The target is a DUF2384 domain-containing protein from Lysobacter.

Target sequence: MGDRSEMHVLDGRASAHELTHSTLRASRTLDLDGQLLQFILATDAGVVDQLLGHRSMLDPESMQGLRALRLVRLHRALGDVFGSAERVQRFLDTALPELGDTPRRLLGTPDGLERVLAVVERDVRDSLDPRFHGALHPPSSAD

Starting minibinder sequence: SEEEEREERVEKAVEAGVEEAEMLMREAGSASEEERERILREFRRPFRLLARAFGVEVDPEEFEELVRLAVRIARAR

Folding the sequences together gives this model.
Amino acid sequence: MGDRSEMHVLDGRASAHELTHSTLRASRTLDLDGQLLQFILATDAGVVDQLLGHRSMLDPESMQGLRALRLVRLHRALGDVFGSAERVQRFLDTALPELGDTPRRLLGTPDGLERVLAVVERDVRDSLDPRFHGALHPPSSAD
Amino acid sequence: SEEEEREERVEKAVEAGVEEAEMLMREAGSASEEERERILREFRRPFRLLARAFGVEVDPEEFEELVRLAVRIARAR
């Protein structure tokens, strides 16, 4: 059930219900509190309260919906790399010099979600490319 | 110095990797040779992400040495 909704979100074809469901699931798995979710979605406490209470839904074409999509992508990418909620949460709480802070704290900043996502998706893409399977760092000139 | 700074980044990357390997070992619950090899395969992906995030350039041979080091330390603890 949730995996199908997540796939629709990642394909850009999710209904408001599917996007909302996937976003709330990601919030639970990543252990995000309501205040952090406000910053991630760039919205206020009232909107977050309504979403958490299942009294409203995210519009997939809104700014909040686009930010929610990025959160769902991050949830999927972290799960692919780390494999469990405990390991994902440990990563979120690890200070990373490339980012200058922990990923969890960065999620509460204007560009933090995109910065964290870029770091995580960079490695997922390299690991799944059959041309570079077994190769750790393809040279830039190898294209 | 730049070399000292790199050595510090490598050390911190390995420390993060040891924690990751320890969690994988707890999740596995077994010390069998087959499970150990599985852990090494599953550890590389998250460790590569961590190493890059700590600013450690990943030469394939050096990366594999760091993988073995982190797993060896995790097993000893």

All structures and binding effects here are computed predictions, not measurements.

## Candidate 1

Does changing the binder's methionine 23 to leucine and alanine 28 to tyrosine leave binding intact? Yes, and predicted binding improves. Leu23, in the first helix, lies against target Glu86, Arg87 and Arg90, as methionine did, while loop position 28 still has no lasting contact. A close approach between binder Glu27 and target Glu86 disappears, perhaps easing repulsion. Neither change can be credited alone, and this becomes the template.

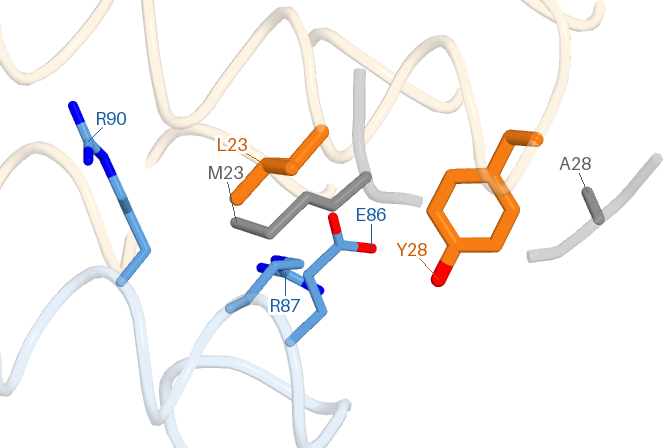
Methionine 23 to leucine and alanine 28 to tyrosine, with old side chains gray, new ones orange, and target Glu86, Arg87 and Arg90 blue. These views use one predicted model apiece and draw its polar contacts as dashes; the text goes by what most predictions agree on, which may be fewer bonds.

## Candidate 2

Do arginine 26 to asparagine and glutamate 27 to aspartate help or harm? They greatly harm predicted binding. Position 26 loses its faint contact with target Glu86, and position 27 its salt bridge to target Arg87. Aspartate keeps the charge but is probably too short to reach. The template stays.

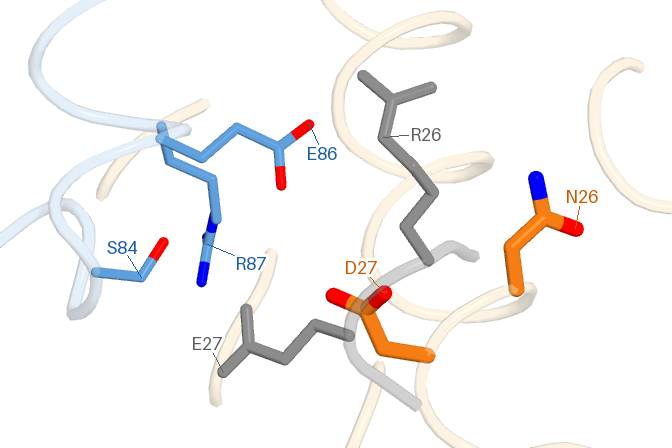
Arginine 26 to asparagine and glutamate 27 to aspartate, near target Ser84, Glu86 and Arg87.

## Candidate 3

Would arginine 45 to glutamate with proline 46 to arginine bind less well than the template? Yes, far less well in the prediction, which cannot place the binder reliably. In the template's second helix, Arg45 hydrogen-bonds to the backbone of target Asp80, and Pro46 rests on target Val81 and Phe82. Glutamate cannot donate that bond, and arginine brings charge to a nonpolar patch.

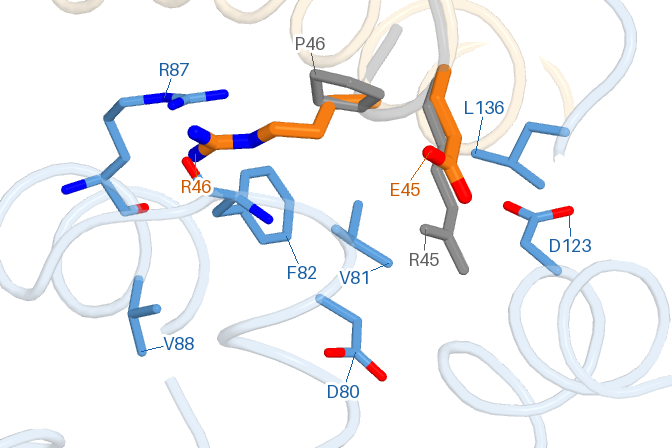
Arginine 45 to glutamate and proline 46 to arginine, overlaid on the template's pose near target Asp80, Val81 and Phe82.

## Candidate 4

What would you anticipate from glutamate 19 to tyrosine, proline 46 to valine and arginine 52 to aspartate? A steep predicted decline, with no dependable binding arrangement. Tyrosine cannot replace Glu19's salt bridge to target Arg90, and valine reshapes the contact with target Val81 and Phe82. Asp52 might suit nearby target Arg122, but target Asp123 and Asp126 could repel it.

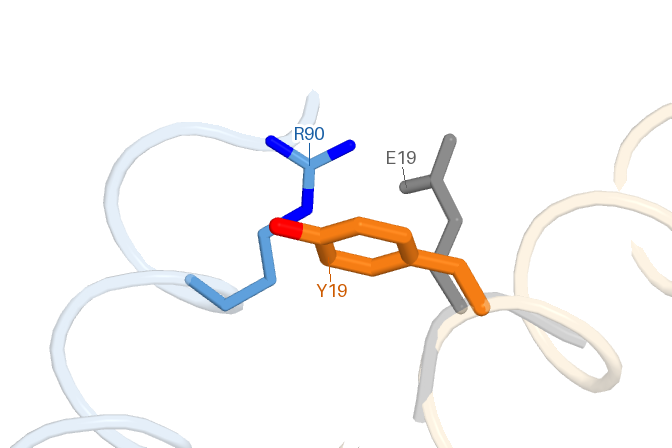
Glutamate 19 to tyrosine, overlaid on the template's pose beside target Arg90.

## Candidate 5

Does binding survive leucine 49 to methionine, alanine 53 to glutamate and phenylalanine 54 to methionine? No, it is predicted to suffer badly, and the binder's position becomes uncertain. Leu49 sits among target Val81, Phe91 and Val120, while Ala53 and Phe54 cover target Leu96. Glutamate at 53, whose backbone bonds to target Glu98, would plausibly crowd this spot and bring like charges together.

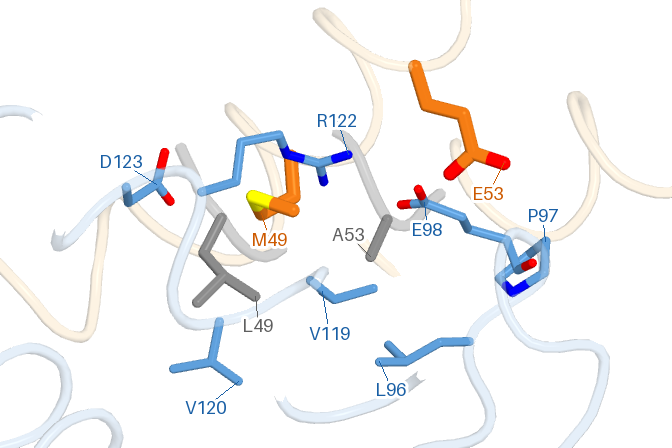
Leucine 49 to methionine and alanine 53 to glutamate, overlaid on the template's pose near target Leu96, Glu98 and Val120.

## Candidate 6

Are lysine 12 to arginine and valine 58 to alanine helpful or harmful? Helpful, by the prediction. Arg12 grazes target Pro97, which lysine did not steadily reach, and loop position 58 stays off the interface. Binder Leu49 also gains contact with target Val119. These small differences hardly explain the gain, but this is the new template.

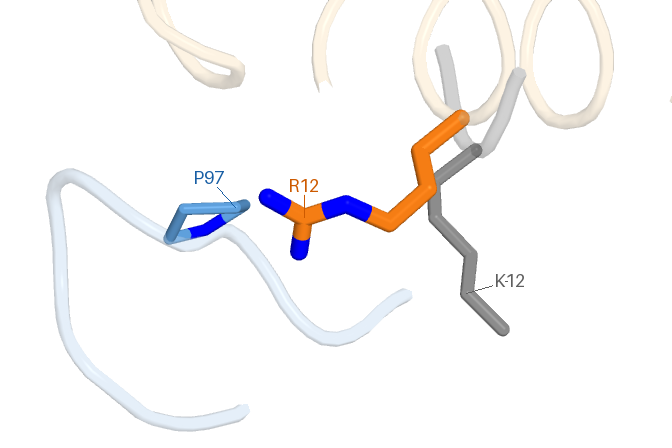
Lysine 12 to arginine, beside target Pro97.

## Candidate 7

Would arginine 12 to tyrosine, alanine 16 to threonine and alanine 53 to arginine weaken binding? Yes, severely in the model, which finds no convincing placement. In the template, positions 12 and 16 contribute little contact, whereas Ala53 nestles against target Leu96. Arginine may be too bulky there, even with acidic target Glu98 nearby.

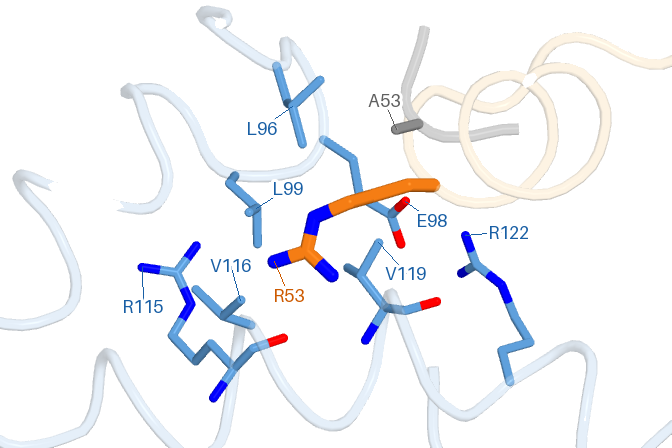
Alanine 53 to arginine, overlaid on the template's pose near target Leu96, Glu98 and Val119.

## Candidate 8

What should follow from leucine 24 to glutamine and proline 46 to glutamate? A large drop in predicted binding, without a trustworthy pose. Leu24 leans on target Arg87, and Pro46 on target Val81 and Phe82. Both replacements are polar, so losing nonpolar contact is a likely cause.

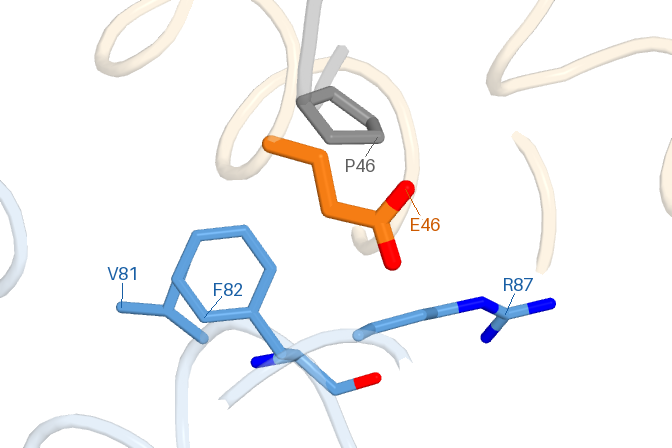
Proline 46 to glutamate, near target Val81, Phe82 and Arg87.

## Candidate 9

Do leucine 24 to methionine, glutamate 42 to lysine and arginine 45 to glutamine preserve binding? No, predicted binding falls sharply, and the binder shifts. Met24 still meets target Arg87, but the faint contact from position 42 now puts a positive charge beside that arginine. Gln45 bonds to target Ser127 instead of the Asp80 backbone, apparently a poor exchange.

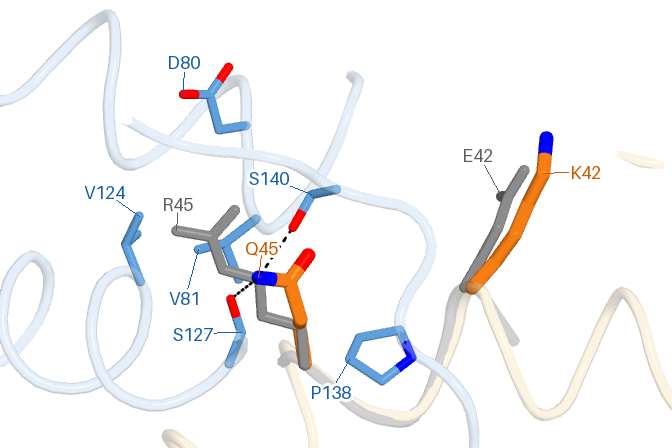
Arginine 45 to glutamine and glutamate 42 to lysine, with the old binder overlaid on the new pose near target Asp80, Val81 and Ser127.

## Candidate 10

Is it a help or a harm to change leucine 49 to isoleucine and phenylalanine 54 to tyrosine? A major harm, computationally. Ile49 gains target Asp123 but loses Phe91 and Val119, and Tyr54 keeps target Pro97 but loses Thr94 and Leu96. Binder Glu27 also loses its bonds to target Ser84 and Arg87. Even similar side chains seem able to spoil this fit.

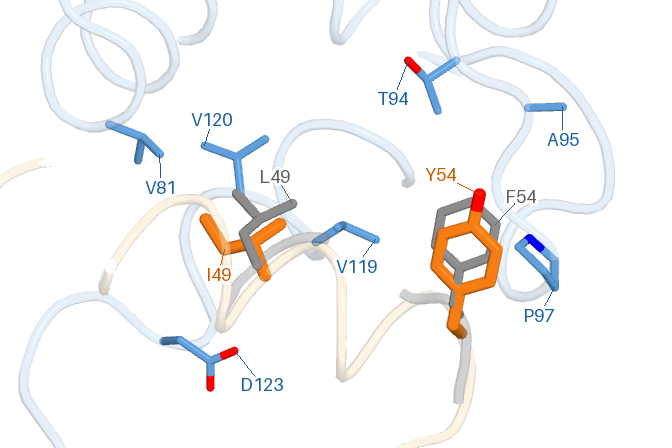
Leucine 49 to isoleucine and phenylalanine 54 to tyrosine, near target Val81, Pro97 and Val120.

## Candidate 11

Would glutamate 20 to lysine with leucine 23 to phenylalanine fall short of the template? Yes, predicted binding is far poorer, and the docking is unreliable. Glu20 touches target Phe82 and pairs with target Arg87, which would likely repel lysine. A rigid ring may also fit badly where Leu23 lies along target Glu86, Arg87 and Arg90.

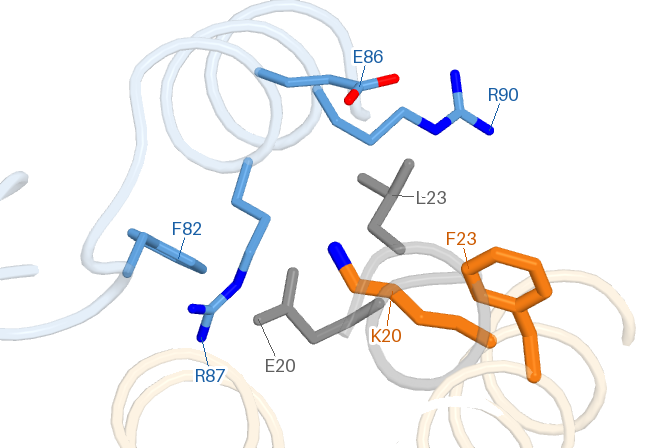
Glutamate 20 to lysine and leucine 23 to phenylalanine, overlaid on the template's pose near target Phe82, Glu86, Arg87 and Arg90.

## Candidate 12

What would you expect of proline 46 to isoleucine and leucine 49 to phenylalanine? A large predicted decline. Ile46 retains target Val81 and Phe82, and Phe49 reaches further, adding target Phe82, Asp123 and Val124. But the binder moves, with Glu20 leaving target Phe82 and Leu23 leaving target Glu86. The larger ring may gain its contacts at the first helix's expense.

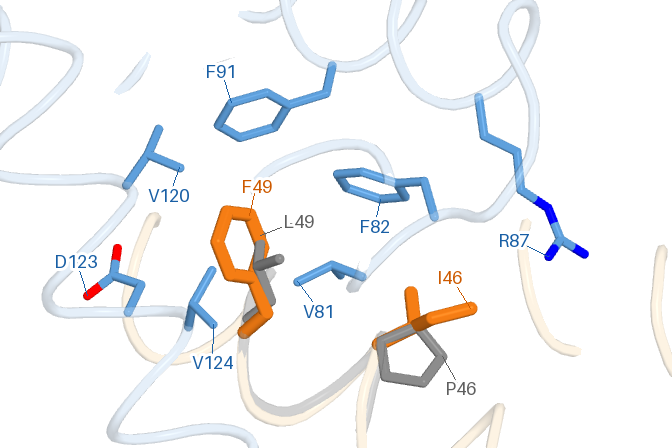
Proline 46 to isoleucine and leucine 49 to phenylalanine, with the old binder overlaid on the new pose near target Val81, Phe82 and Phe91.

## Candidate 13

Do leucine 49 to histidine and leucine 50 to methionine leave binding intact? No, it is predicted to be badly impaired, with no clear binding mode. Both leucines touch target Phe91, and Leu49 also meets target Val81, Val119 and Val120. Polar histidine probably suits these oily surroundings poorly, though methionine's share is unknown.

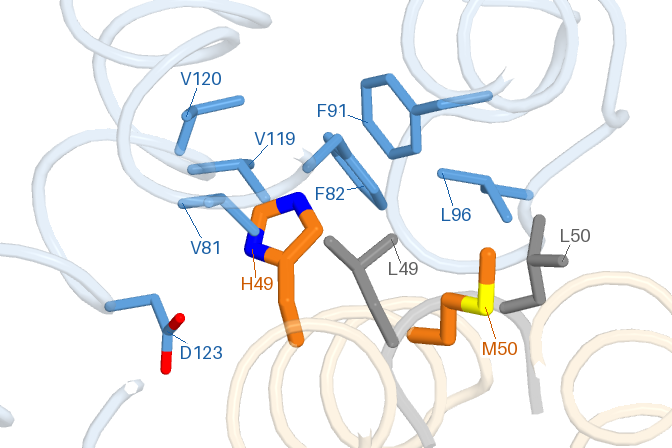
Leucine 49 to histidine and leucine 50 to methionine, near target Val81, Phe91 and Val120.

## Candidate 14

Do arginine 45 to lysine and leucine 50 to alanine help or hurt? They hurt predicted binding greatly, leaving the pose in doubt. Lysine keeps the charge but may miss Arg45's bond to the target Asp80 backbone. Alanine is probably too small to cover target Phe91 as Leu50 does.

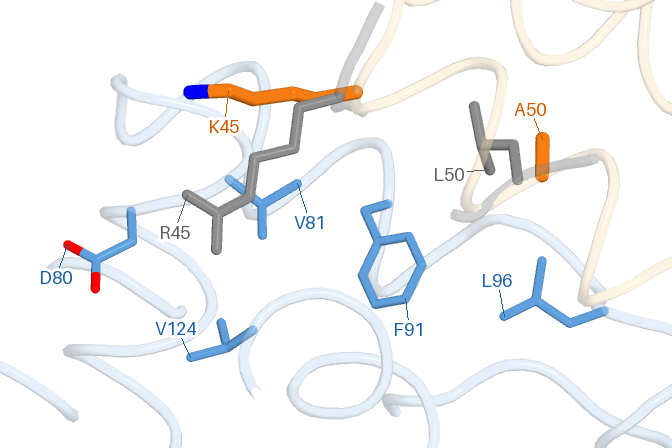
Arginine 45 to lysine and leucine 50 to alanine, overlaid on the template's pose near target Asp80, Val81 and Phe91.

## Candidate 15

Would glutamate 20 to glutamine, leucine 24 to isoleucine and leucine 50 to tyrosine bind less well than the template? No, the prediction is better. Gln20 trades a salt bridge with target Arg87 for a hydrogen bond to its backbone, and Ile24 keeps leucine's contact with that arginine. Tyr50 extends beyond target Phe91 to Thr94 and Leu96, while binder Leu49 exchanges target Val81 for Phe82 and Asp123. The tyrosine's broader coverage may help, though its effect is not isolated. This becomes the template.

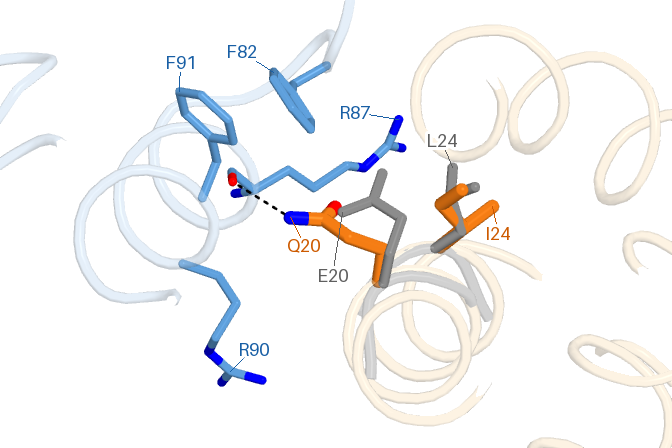
Glutamate 20 to glutamine and leucine 24 to isoleucine, with the old binder overlaid on the new pose near target Phe82, Arg87 and Arg90.

## Candidate 16

What outcome would you anticipate from isoleucine 24 to leucine, proline 46 to isoleucine and alanine 53 to valine? A decline in predicted binding. Positions 24 and 46 keep their partners. Val53 still touches target Leu96 but loses the backbone hydrogen bond to target Glu98, and binder Tyr50 slips from target Leu96 toward Phe82. Valine's branch may hold the backbones apart.

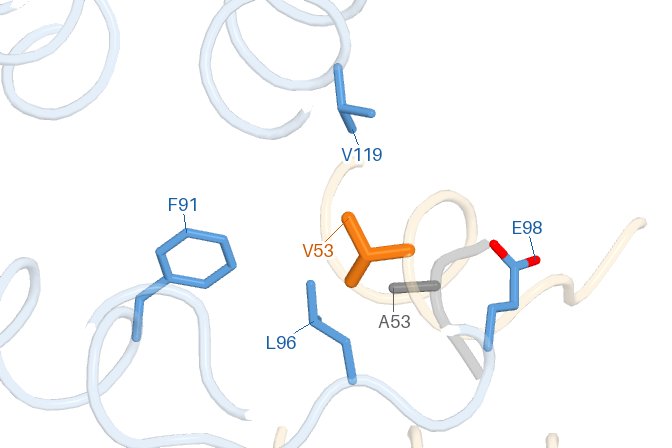
Alanine 53 to valine, near target Phe91, Leu96, Glu98 and Val119.

## Candidate 17

Does binding withstand leucine 23 to histidine, arginine 45 to tyrosine and glutamate 57 to histidine? No, the model predicts a large loss. His23 keeps target Glu86 and Arg90 but not Arg87, which also loses its salt bridge to binder Glu27. Tyr45 gives up the target Asp80 backbone bond and only brushes the surface, while loop position 57 remains out of contact. A new salt bridge from binder Arg48 to target Asp123 apparently cannot compensate.

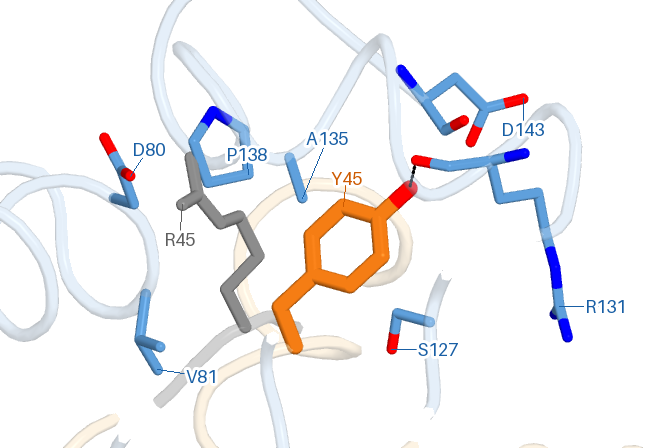
Arginine 45 to tyrosine, near target Asp80, Val81 and Ala135.

## What the target wants

The best design is candidate 15, which also carries the changes from candidates 1 and 6. It has a confidently modelled interface and is predicted to bind far better than the start.

Final sequence: SEEEEREERVERAVEAGVEQAELIMREYGSASEEERERILREFRRPFRLYARAFGVEADPEEFEELVRLAVRIARAR

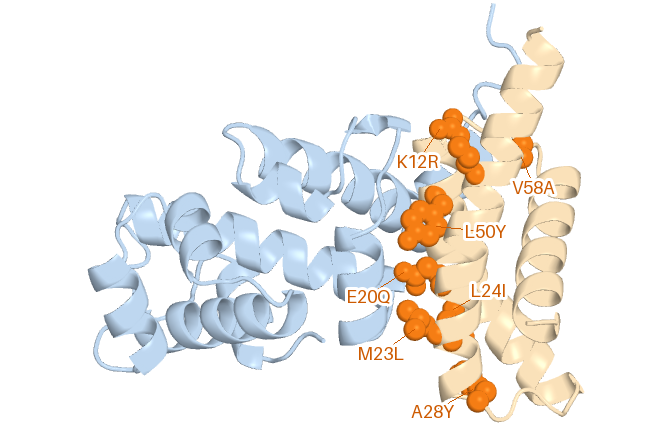
The final complex, with the target pale blue, the binder pale orange and side chains that differ from the start as orange spheres.

Changes always came in groups, so preferences at single positions are inferences. On the binder's second helix, the predictions favor close nonpolar contact: Pro46 against target Val81 and Phe82, Leu49 among target Phe82, Phe91, Val119 and Val120, and Tyr50 and Phe54 over target Leu96. A small Ala53 appears to let its backbone bond to target Glu98. At the edges, Arg45 binds the target Asp80 backbone, Arg52 pairs with target Asp123 and Asp126, and Glu42 pairs with target Arg87.

On the first helix, they favor surrounding target Arg87 with hydrogen-bonding Gln20, aliphatic Leu23 and Ile24, and the long acidic side chain of Glu27, with Arg26 opposite target Glu86.

They disfavor positive charge facing target Arg87, rings at binder position 23, a shorter acid at 27 and anything larger than alanine at 53. Every candidate that replaces binder Arg45, Pro46, Leu49 or Phe54 is also predicted to bind worse, even when the new side chain is chemically similar.